Mutating a minibinder against a bacterial PTS EIIA domain

The binder covers a surface built from helices, loops and a small piece of strand on a bacterial PTS EIIA type-2 domain-containing protein. Leucine, isoleucine and alanine side chains make up the nonpolar part of this surface, with several arginines and a glutamate nearby. All structures and binding effects described here come from scoring modelled interfaces, and none is measured.

Target sequence: MFLSDYIAEDTIALELRGEDKKSIIEKMAQILTDAKKINNKDVFIEGIQKREEIESTAIGNGIAIPHTRGDFCDRIAVCLGRINKGVNFNALDGKPVYIIFMIAAPTTAQKEYLQLIAKVARFLRAENNRKRILMAGNKEEIIQVIKDFDAKFPGRESVKTKDGRVIHKEM

Starting binder sequence: MDEDEIDEEFLQSDVRTLRVLHREDPDLARAFFQEIEGDEPDMGRELLRRFRRELAREARRRRRR

Co-folded model of the target and the binder:
Amino acid sequence: MFLSDYIAEDTIALELRGEDKKSIIEKMAQILTDAKKINNKDVFIEGIQKREEIESTAIGNGIAIPHTRGDFCDRIAVCLGRINKGVNFNALDGKPVYIIFMIAAPTTAQKEYLQLIAKVARFLRAENNRKRILMAGNKEEIIQVIKDFDAKFPGRESVKTKDGRVIHKEM
Amino acid sequence: MDEDEIDEEFLQSDVRTLRVLHREDPDLARAFFQEIEGDEPDMGRELLRRFRRELAREARRRRRR
Repeated sequence: MFLSDYIAEDTIALELRGEDKKSIIEKMAQILTDAKKINNKDVFIEGIQKREEIESTAIGNGIAIPHTRGDFCDRIAVCLGRINKGVNFNALDGKPVYIIFMIAAPTTAQKEYLQLIAKVARFLRAENNRKRILMAGNKEEIIQVIKDFDAKFPGRESVKTKDGRVIHKEM
Repeated sequence: MDEDEIDEEFLQSDVRTLRVLHREDPDLARAFFQEIEGDEPDMGRELLRRFRRELAREARRRRRR
């Protein structure tokens, strides 16, 4: 699974602005709607909000991974948002969020959905990847960060890299 | 940041990541943990200890409801 297969320029926002968590979720859902990735924005937003109310996906390090499944899309879609000034996303560490990967999935894609959530978490865990996203001057640079990650971590299965390393990616 | 304390904020972020993944599928959380343990054994040991403690705390809260 390549993370870059889920990200395109029309689903990246370099400069999201919003006063609160709700407005950011609404804007990111609108981006997915405008890119024709989801077909029922209100149901998707409700699903995200219900998931976030159980336990925030703002896991620290300025990132959040809001996600839900439902009947608002036929294929998994991702919106990447950068919030340069930060937003209160009810992070568990009490700090602002600057990078959000929002995931929409059909109910029929459970395995792919789970694999994608784990891959996004792995990608955002790396400080260098977060720094490169925050410093990016355009969407192509963000896509390149993701492609560089995919080149280092190409799949779920344990494989030898071109340099002979065994990758321990079982996600 | 205190290097001797293994960056507490980074460790807590990993614990929260495991909780997010575990809510979706316990096998997913296990796979994510095994990757960290393979690359960073000392972090992996402390992460496992803290994650198990979080699960036990959550189980106690559920029993009181």

The 65-residue binder meets the target mainly through two helices. The first runs along the target loop carrying E55, I59 and N61, and places binder L21 against target I117 and A118. The second lies against the target helix that includes L114, A121, R122 and R125. Every mutation is in the binder, and each mutant is made from the best design so far and compared with it.

1. M43→K lowers predicted affinity. In the binder's third helix, methionine only grazes target R125, and lysine finds no lasting partner. Binder V20 gains contact with target I59, but binder D39 loses its salt bridge to target R122. A positive charge is probably unwelcome so near these arginines, and M43 stays.

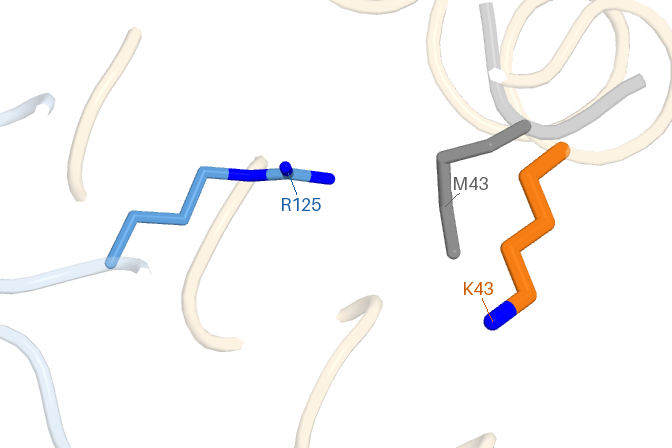
M43→K near target R125, with the old side chain in gray, the new one in orange and target residues in blue. Here and below, any dashes link polar atoms that lie close in one sampled model; the description keeps to bonds found in a majority of the models.

2. L21→T/L28→V scores far below the starting design. Binder L21 rests against target I117 and A118, and binder L28 against target L114 and A118. With both shortened, the mutant has no reliable placement on the target. Lost hydrophobic packing is a likely cause, though the blame cannot be divided between the mutations. Both leucines are kept.

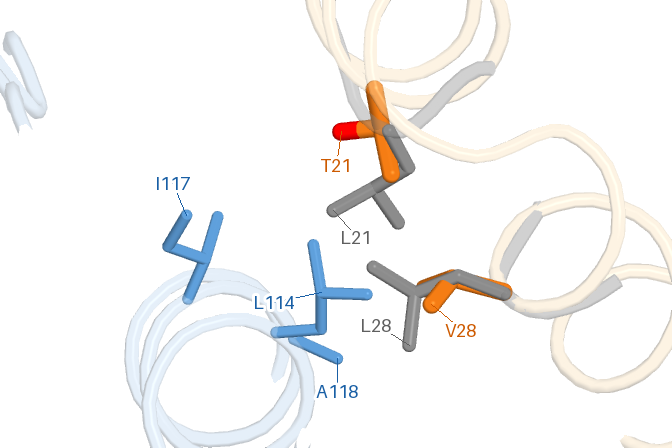
L21→T/L28→V beside target L114, I117 and A118, with the mutant overlaid on the earlier design's pose.

3. With F10→E/A56→P, computed binding goes up. Phenylalanine in the first helix lies against target R125, whereas glutamate holds no consistent contact in this model. Position 56, in a loop, stays clear of the target either way, and binder R23 loses its salt bridge to target E55. A negative charge may suit the neighborhood of R125, but the contacts do not explain the gain and neither mutation is tested alone. Both are carried forward.

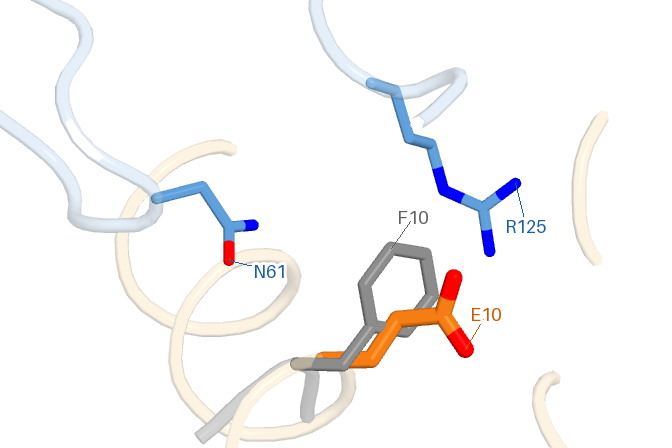
F10→E with target N61 and R125.

4. E24→G comes out ahead in the prediction. The glutamate, at the end of the first helix, forms a salt bridge with target R51, hydrogen-bonds to target H67 and touches target L114. Glycine merely brushes R51, and the binder settles into a new position. Binder R16 now hydrogen-bonds to the backbone of target I59, while binder V20 meets target T57 and hydrogen-bonds through its own backbone to R51. Binder E9, R16 and L21 give up contacts with target K95, D93 and I117, respectively. Removing the side chain may allow a better overall fit, worth more than its salt bridge. G24 joins the best design so far.

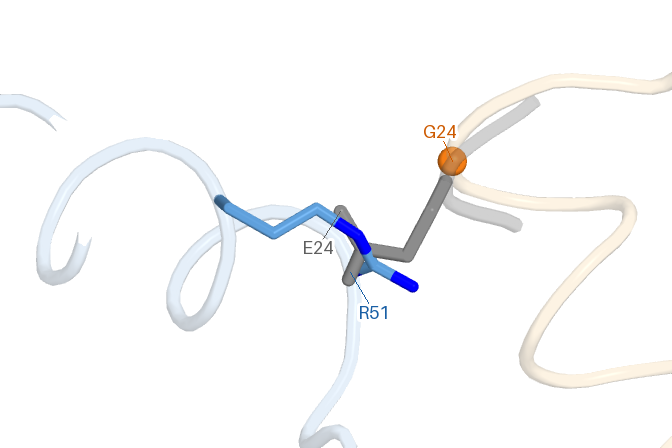
E24→G beside target R51, with the old binder overlaid on the new pose.

5. F32→Y leaves predicted affinity about level. Either ring lies against target A121 from the second helix, so the added hydroxyl seems to contribute little. F32 remains.

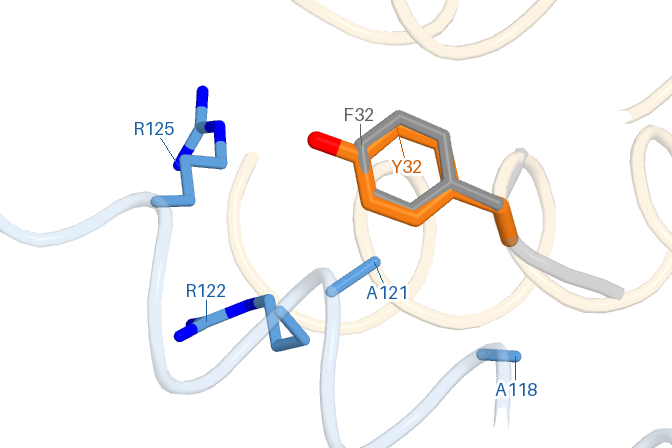
F32→Y among target A118, A121, R122 and R125.

6. E40→K is inferior by the score. From the loop after the second helix, glutamate forms salt bridges with target R122 and R125, while lysine makes no stable contact. Reversing the charge probably turns attraction into repulsion, and E40 is retained.

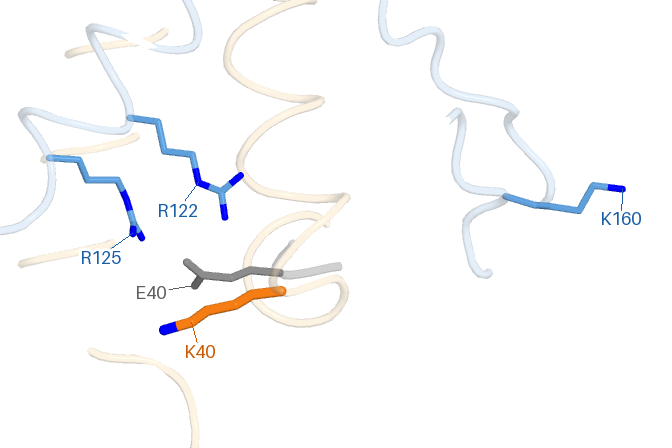
E40→K with target R122, R125 and K160.

7. For V20→E/E35→Y, predicted affinity falls steeply. Binder V20 nestles against target T57 and I59 with its backbone bonded to target R51, and binder E35 lies along target A118 and R122. The mutant yields no trustworthy binding arrangement. A charge placed against I59 could be costly, as could a bulky neutral ring in place of an acid beside R122. Neither mutation is kept.

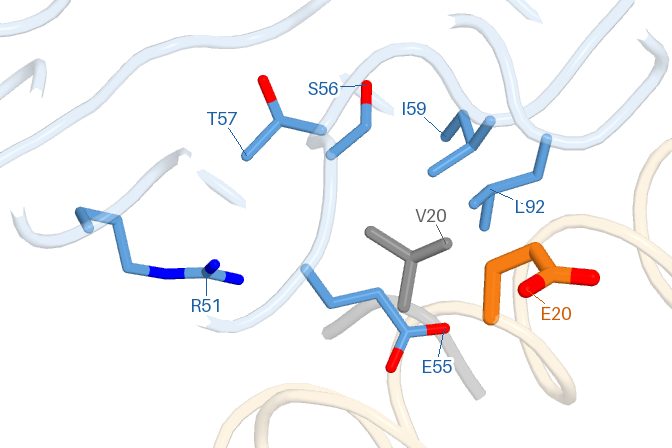
V20→E amid target R51, E55, T57, I59 and L92.

8. E35→M alone scores far below the best design so far. The model no longer places the binder with any certainty, although methionine could in principle lie along target A118 and R122 as glutamate does. Both replacements tried here remove a negative charge, which suggests that charge matters beside R122 even when no salt bridge is seen. E35 stays.

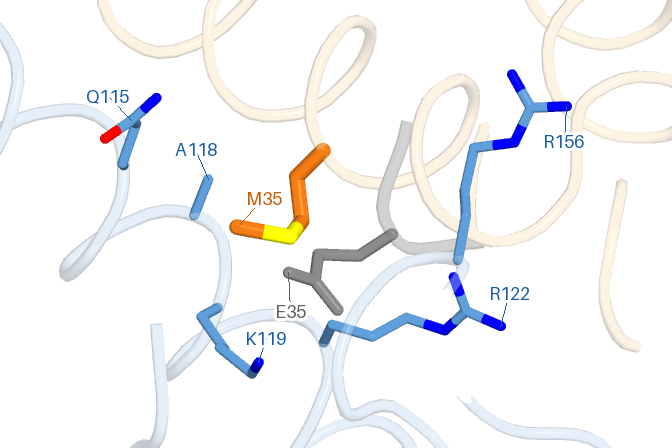
E35→M with target A118, K119, R122 and R156.

9. Computed binding goes down sharply with L21→P. The leucine by now makes only glancing contact with target I117, yet the mutant has no dependable docking position. Proline lacks the backbone NH that a helix needs, so it may distort the first helix as well as remove nonpolar bulk. It is discarded.

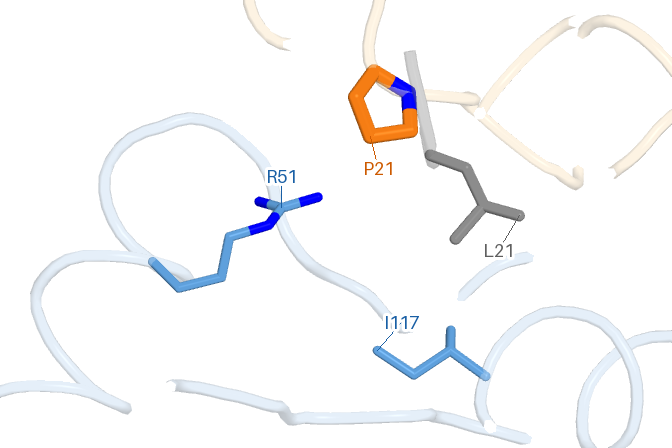
L21→P near target R51 and I117, with the mutant overlaid on the earlier design's pose.

10. D39→S scores about even with the best design so far. At the end of the second helix, aspartate touches target F153 and forms a salt bridge with target R122. Serine hydrogen-bonds to R122 instead, and the backbone of binder E35 also bonds to that arginine. These bonds may make up for the lost charge, but the mutation is not adopted.

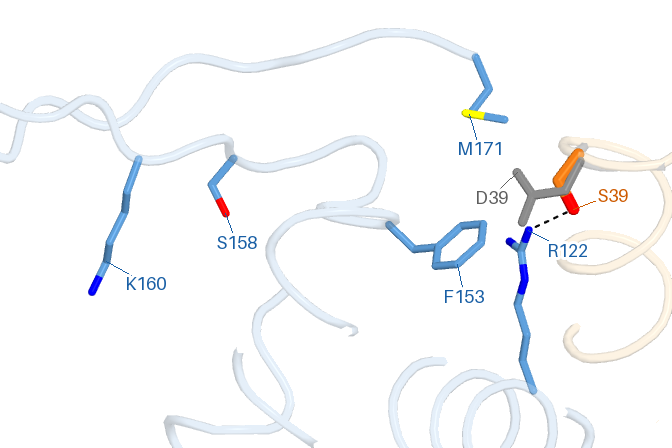
D39→S with target R122, F153 and K160.

11. E5→T makes no real difference to computed binding. Neither side chain engages the target from this loop near the binder's N-terminus, which fits the flat result. E5 is left in place.

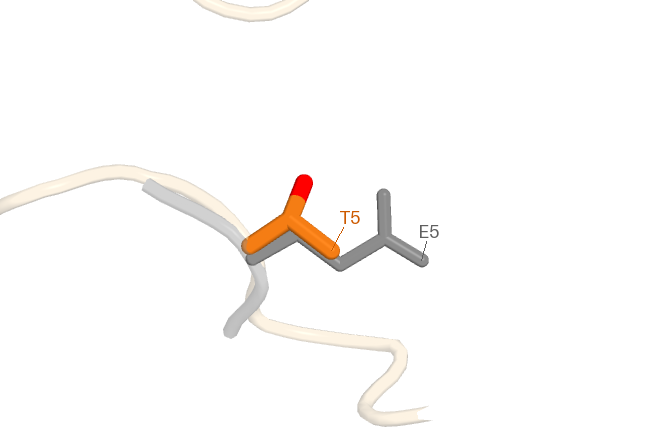
E5→T, with no target residue close enough to be drawn.

12. R19→I comes out far behind in the prediction. Arginine in the first helix only skims target E55, and isoleucine has no regular partner, but the whole binder moves. Binder V20 trades target T57 for E55, and binder L21 meets target T57 and I59. Meanwhile binder S13 and R16 lose their hydrogen bonds to target N61 and the I59 backbone. The positive charge near E55 may help keep the helix in register, and R19 stays.

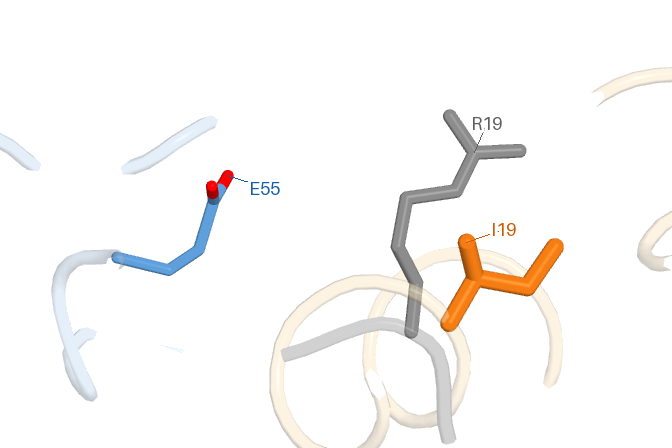
R19→I beside target E55.

13. With L21→F, predicted affinity rises. Where leucine hardly reaches target I117, phenylalanine presses against both I117 and A121. Binder V20 and D27 lose contact with target T57 and L114, respectively, but the larger ring appears to more than compensate by filling nonpolar space. F21 is carried forward.

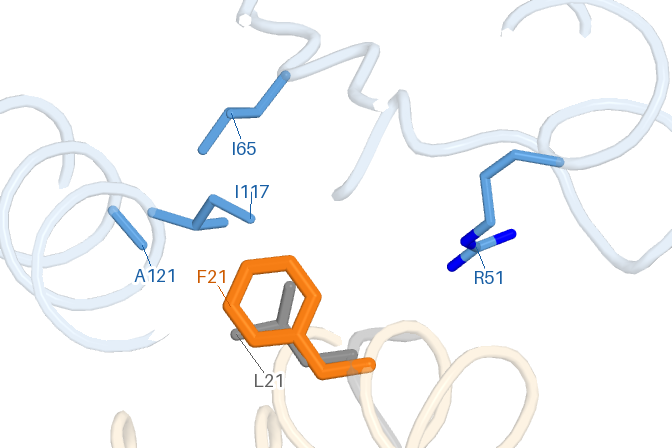
L21→F among target R51, I65, I117 and A121.

14. S13→Q holds predicted affinity roughly steady. Serine in the first helix hydrogen-bonds to target N61. The longer glutamine bonds to the backbone of target I59 instead, and binder R16 loses its own bond there. The polar contacts seem to be rearranged without net benefit, so S13 remains.

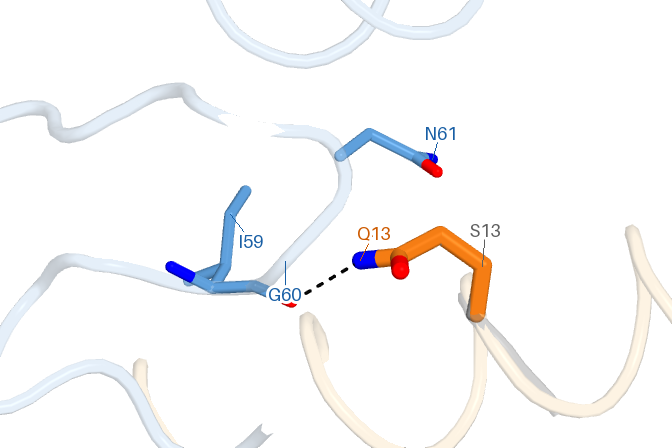
S13→Q along target I59, G60 and N61.

15. F32→Y, now in the presence of F21, ties approximately with the best design so far by the score. Tyrosine keeps the contact with target A121 and adds one with target A118. The extra contact evidently counts for little, and the mutation is set aside.

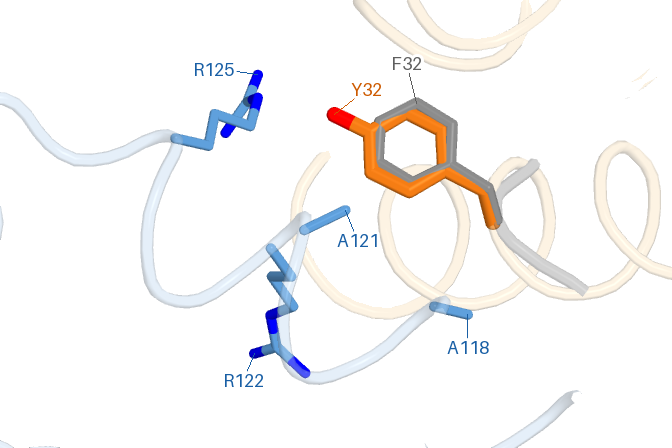
F32→Y with target A118, A121, R122 and R125.

16. D25→I scores below the best design so far. In the loop between the first two helices, aspartate lightly touches target Q110 and L114. Isoleucine sits more firmly against L114, but binder R23 loses its packing against target E55. Aspartate often stabilizes turns and helix starts, a role that may outweigh the new hydrophobic contact. D25 is kept.

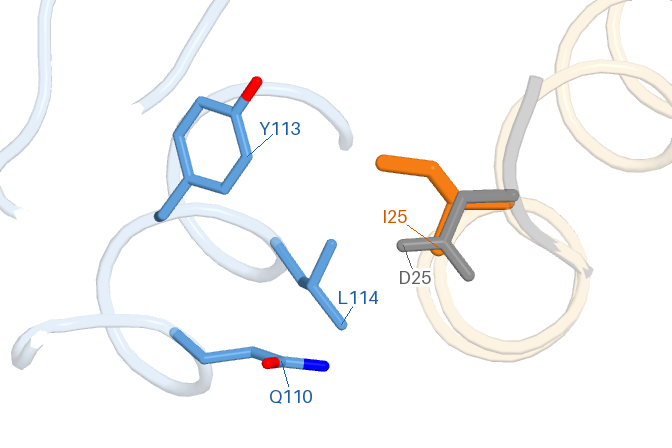
D25→I beside target Q110, Y113 and L114.

17. D39→S, made alongside F21, leaves computed binding essentially where it is. A hydrogen bond again replaces the salt bridge to target R122, suggesting that a small polar side chain is enough here. With nothing gained, D39 stays.

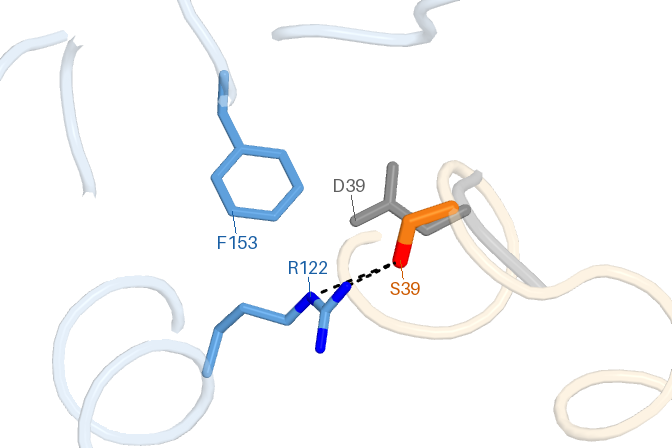
D39→S with target R122 and F153.

18. F21→N/D27→I is far inferior by the score. Binder F21 covers target I117 and A121, while binder D27, early in the second helix, only brushes target Q110 and L114. The mutant cannot be placed convincingly. A small polar amide is a poor match for the nonpolar site that F21 fills and is the likelier cause, though D27→I may contribute. Both mutations are dropped.

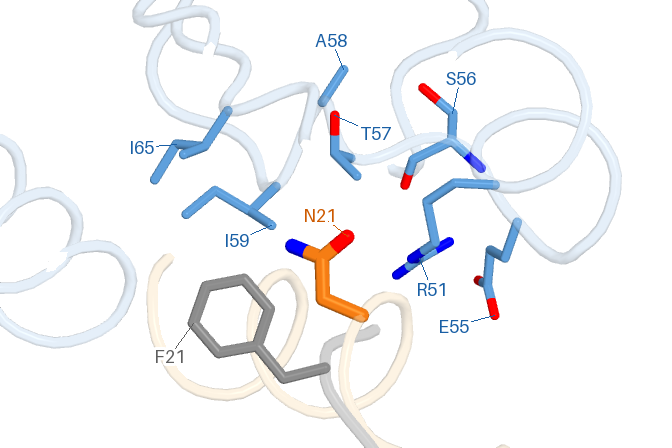
F21→N near target R51, T57, I59 and I65, with the mutant overlaid on the earlier design's pose.

19. D27→A/F32→Y finishes about level in the prediction. Alanine keeps a faint contact with target L114 and loses the one with target Q110, while tyrosine again meets target A118 and A121. Since F32→Y is neutral alone, the acid at binder position 27 appears dispensable. Neither mutation is taken up.

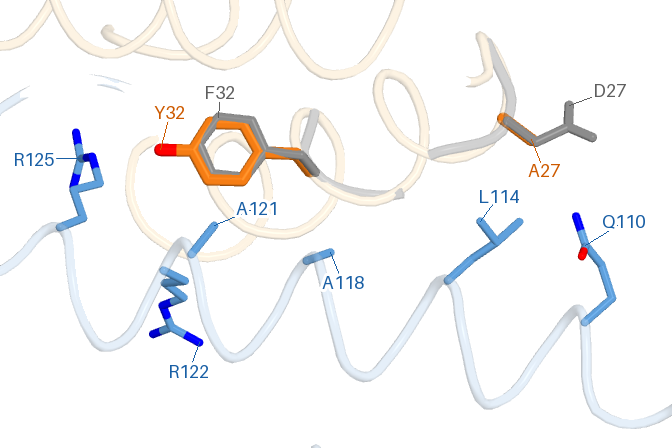
D27→A/F32→Y with target Q110, L114, A118 and A121.

The best design overall is mutant 13, which carries F10→E/L21→F/E24→G/A56→P. Its predicted affinity is far above that of the starting binder, and its interface is modelled with confidence. In this complex, binder E10 does form a salt bridge with target R125, as does binder R23 with target E55.

Final binder sequence: MDEDEIDEEELQSDVRTLRVFHRGDPDLARAFFQEIEGDEPDMGRELLRRFRRELPREARRRRRR

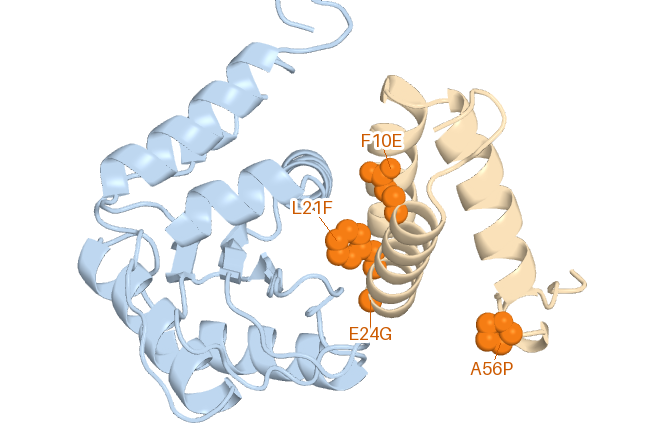
The final complex, with the target in pale blue, the binder in pale orange and side chains that differ from the start as orange spheres.

Against this target, the predictions favor a hydrophobic center with complementary charges around it. Binder position 21 does best with a large nonpolar side chain, phenylalanine, against target I117 and A121. Around it, binder L28 and A31 cover target L114, binder T17 and V20 cover target I59, and either phenylalanine or tyrosine serves at binder position 32. Glycine is preferred to glutamate at binder position 24, beside target R51.

Target R122 and R125 are best met by an acidic face, here binder E10, D14, E35, D39 and E40. The evidence is clearest for E35 and E40, while position 39 also accepts serine. Along the target loop, the models favor binder R19 near E55, with binder S13 and R16 hydrogen-bonding to N61 and the I59 backbone.

The predictions argue against lysine at binder positions 40 and 43, proline at 21, and hydrophobic replacements for binder R19, D25 or E35. Small polar residues at 21 and glutamate at 20 also look unfavorable, although they are tested only together with other mutations.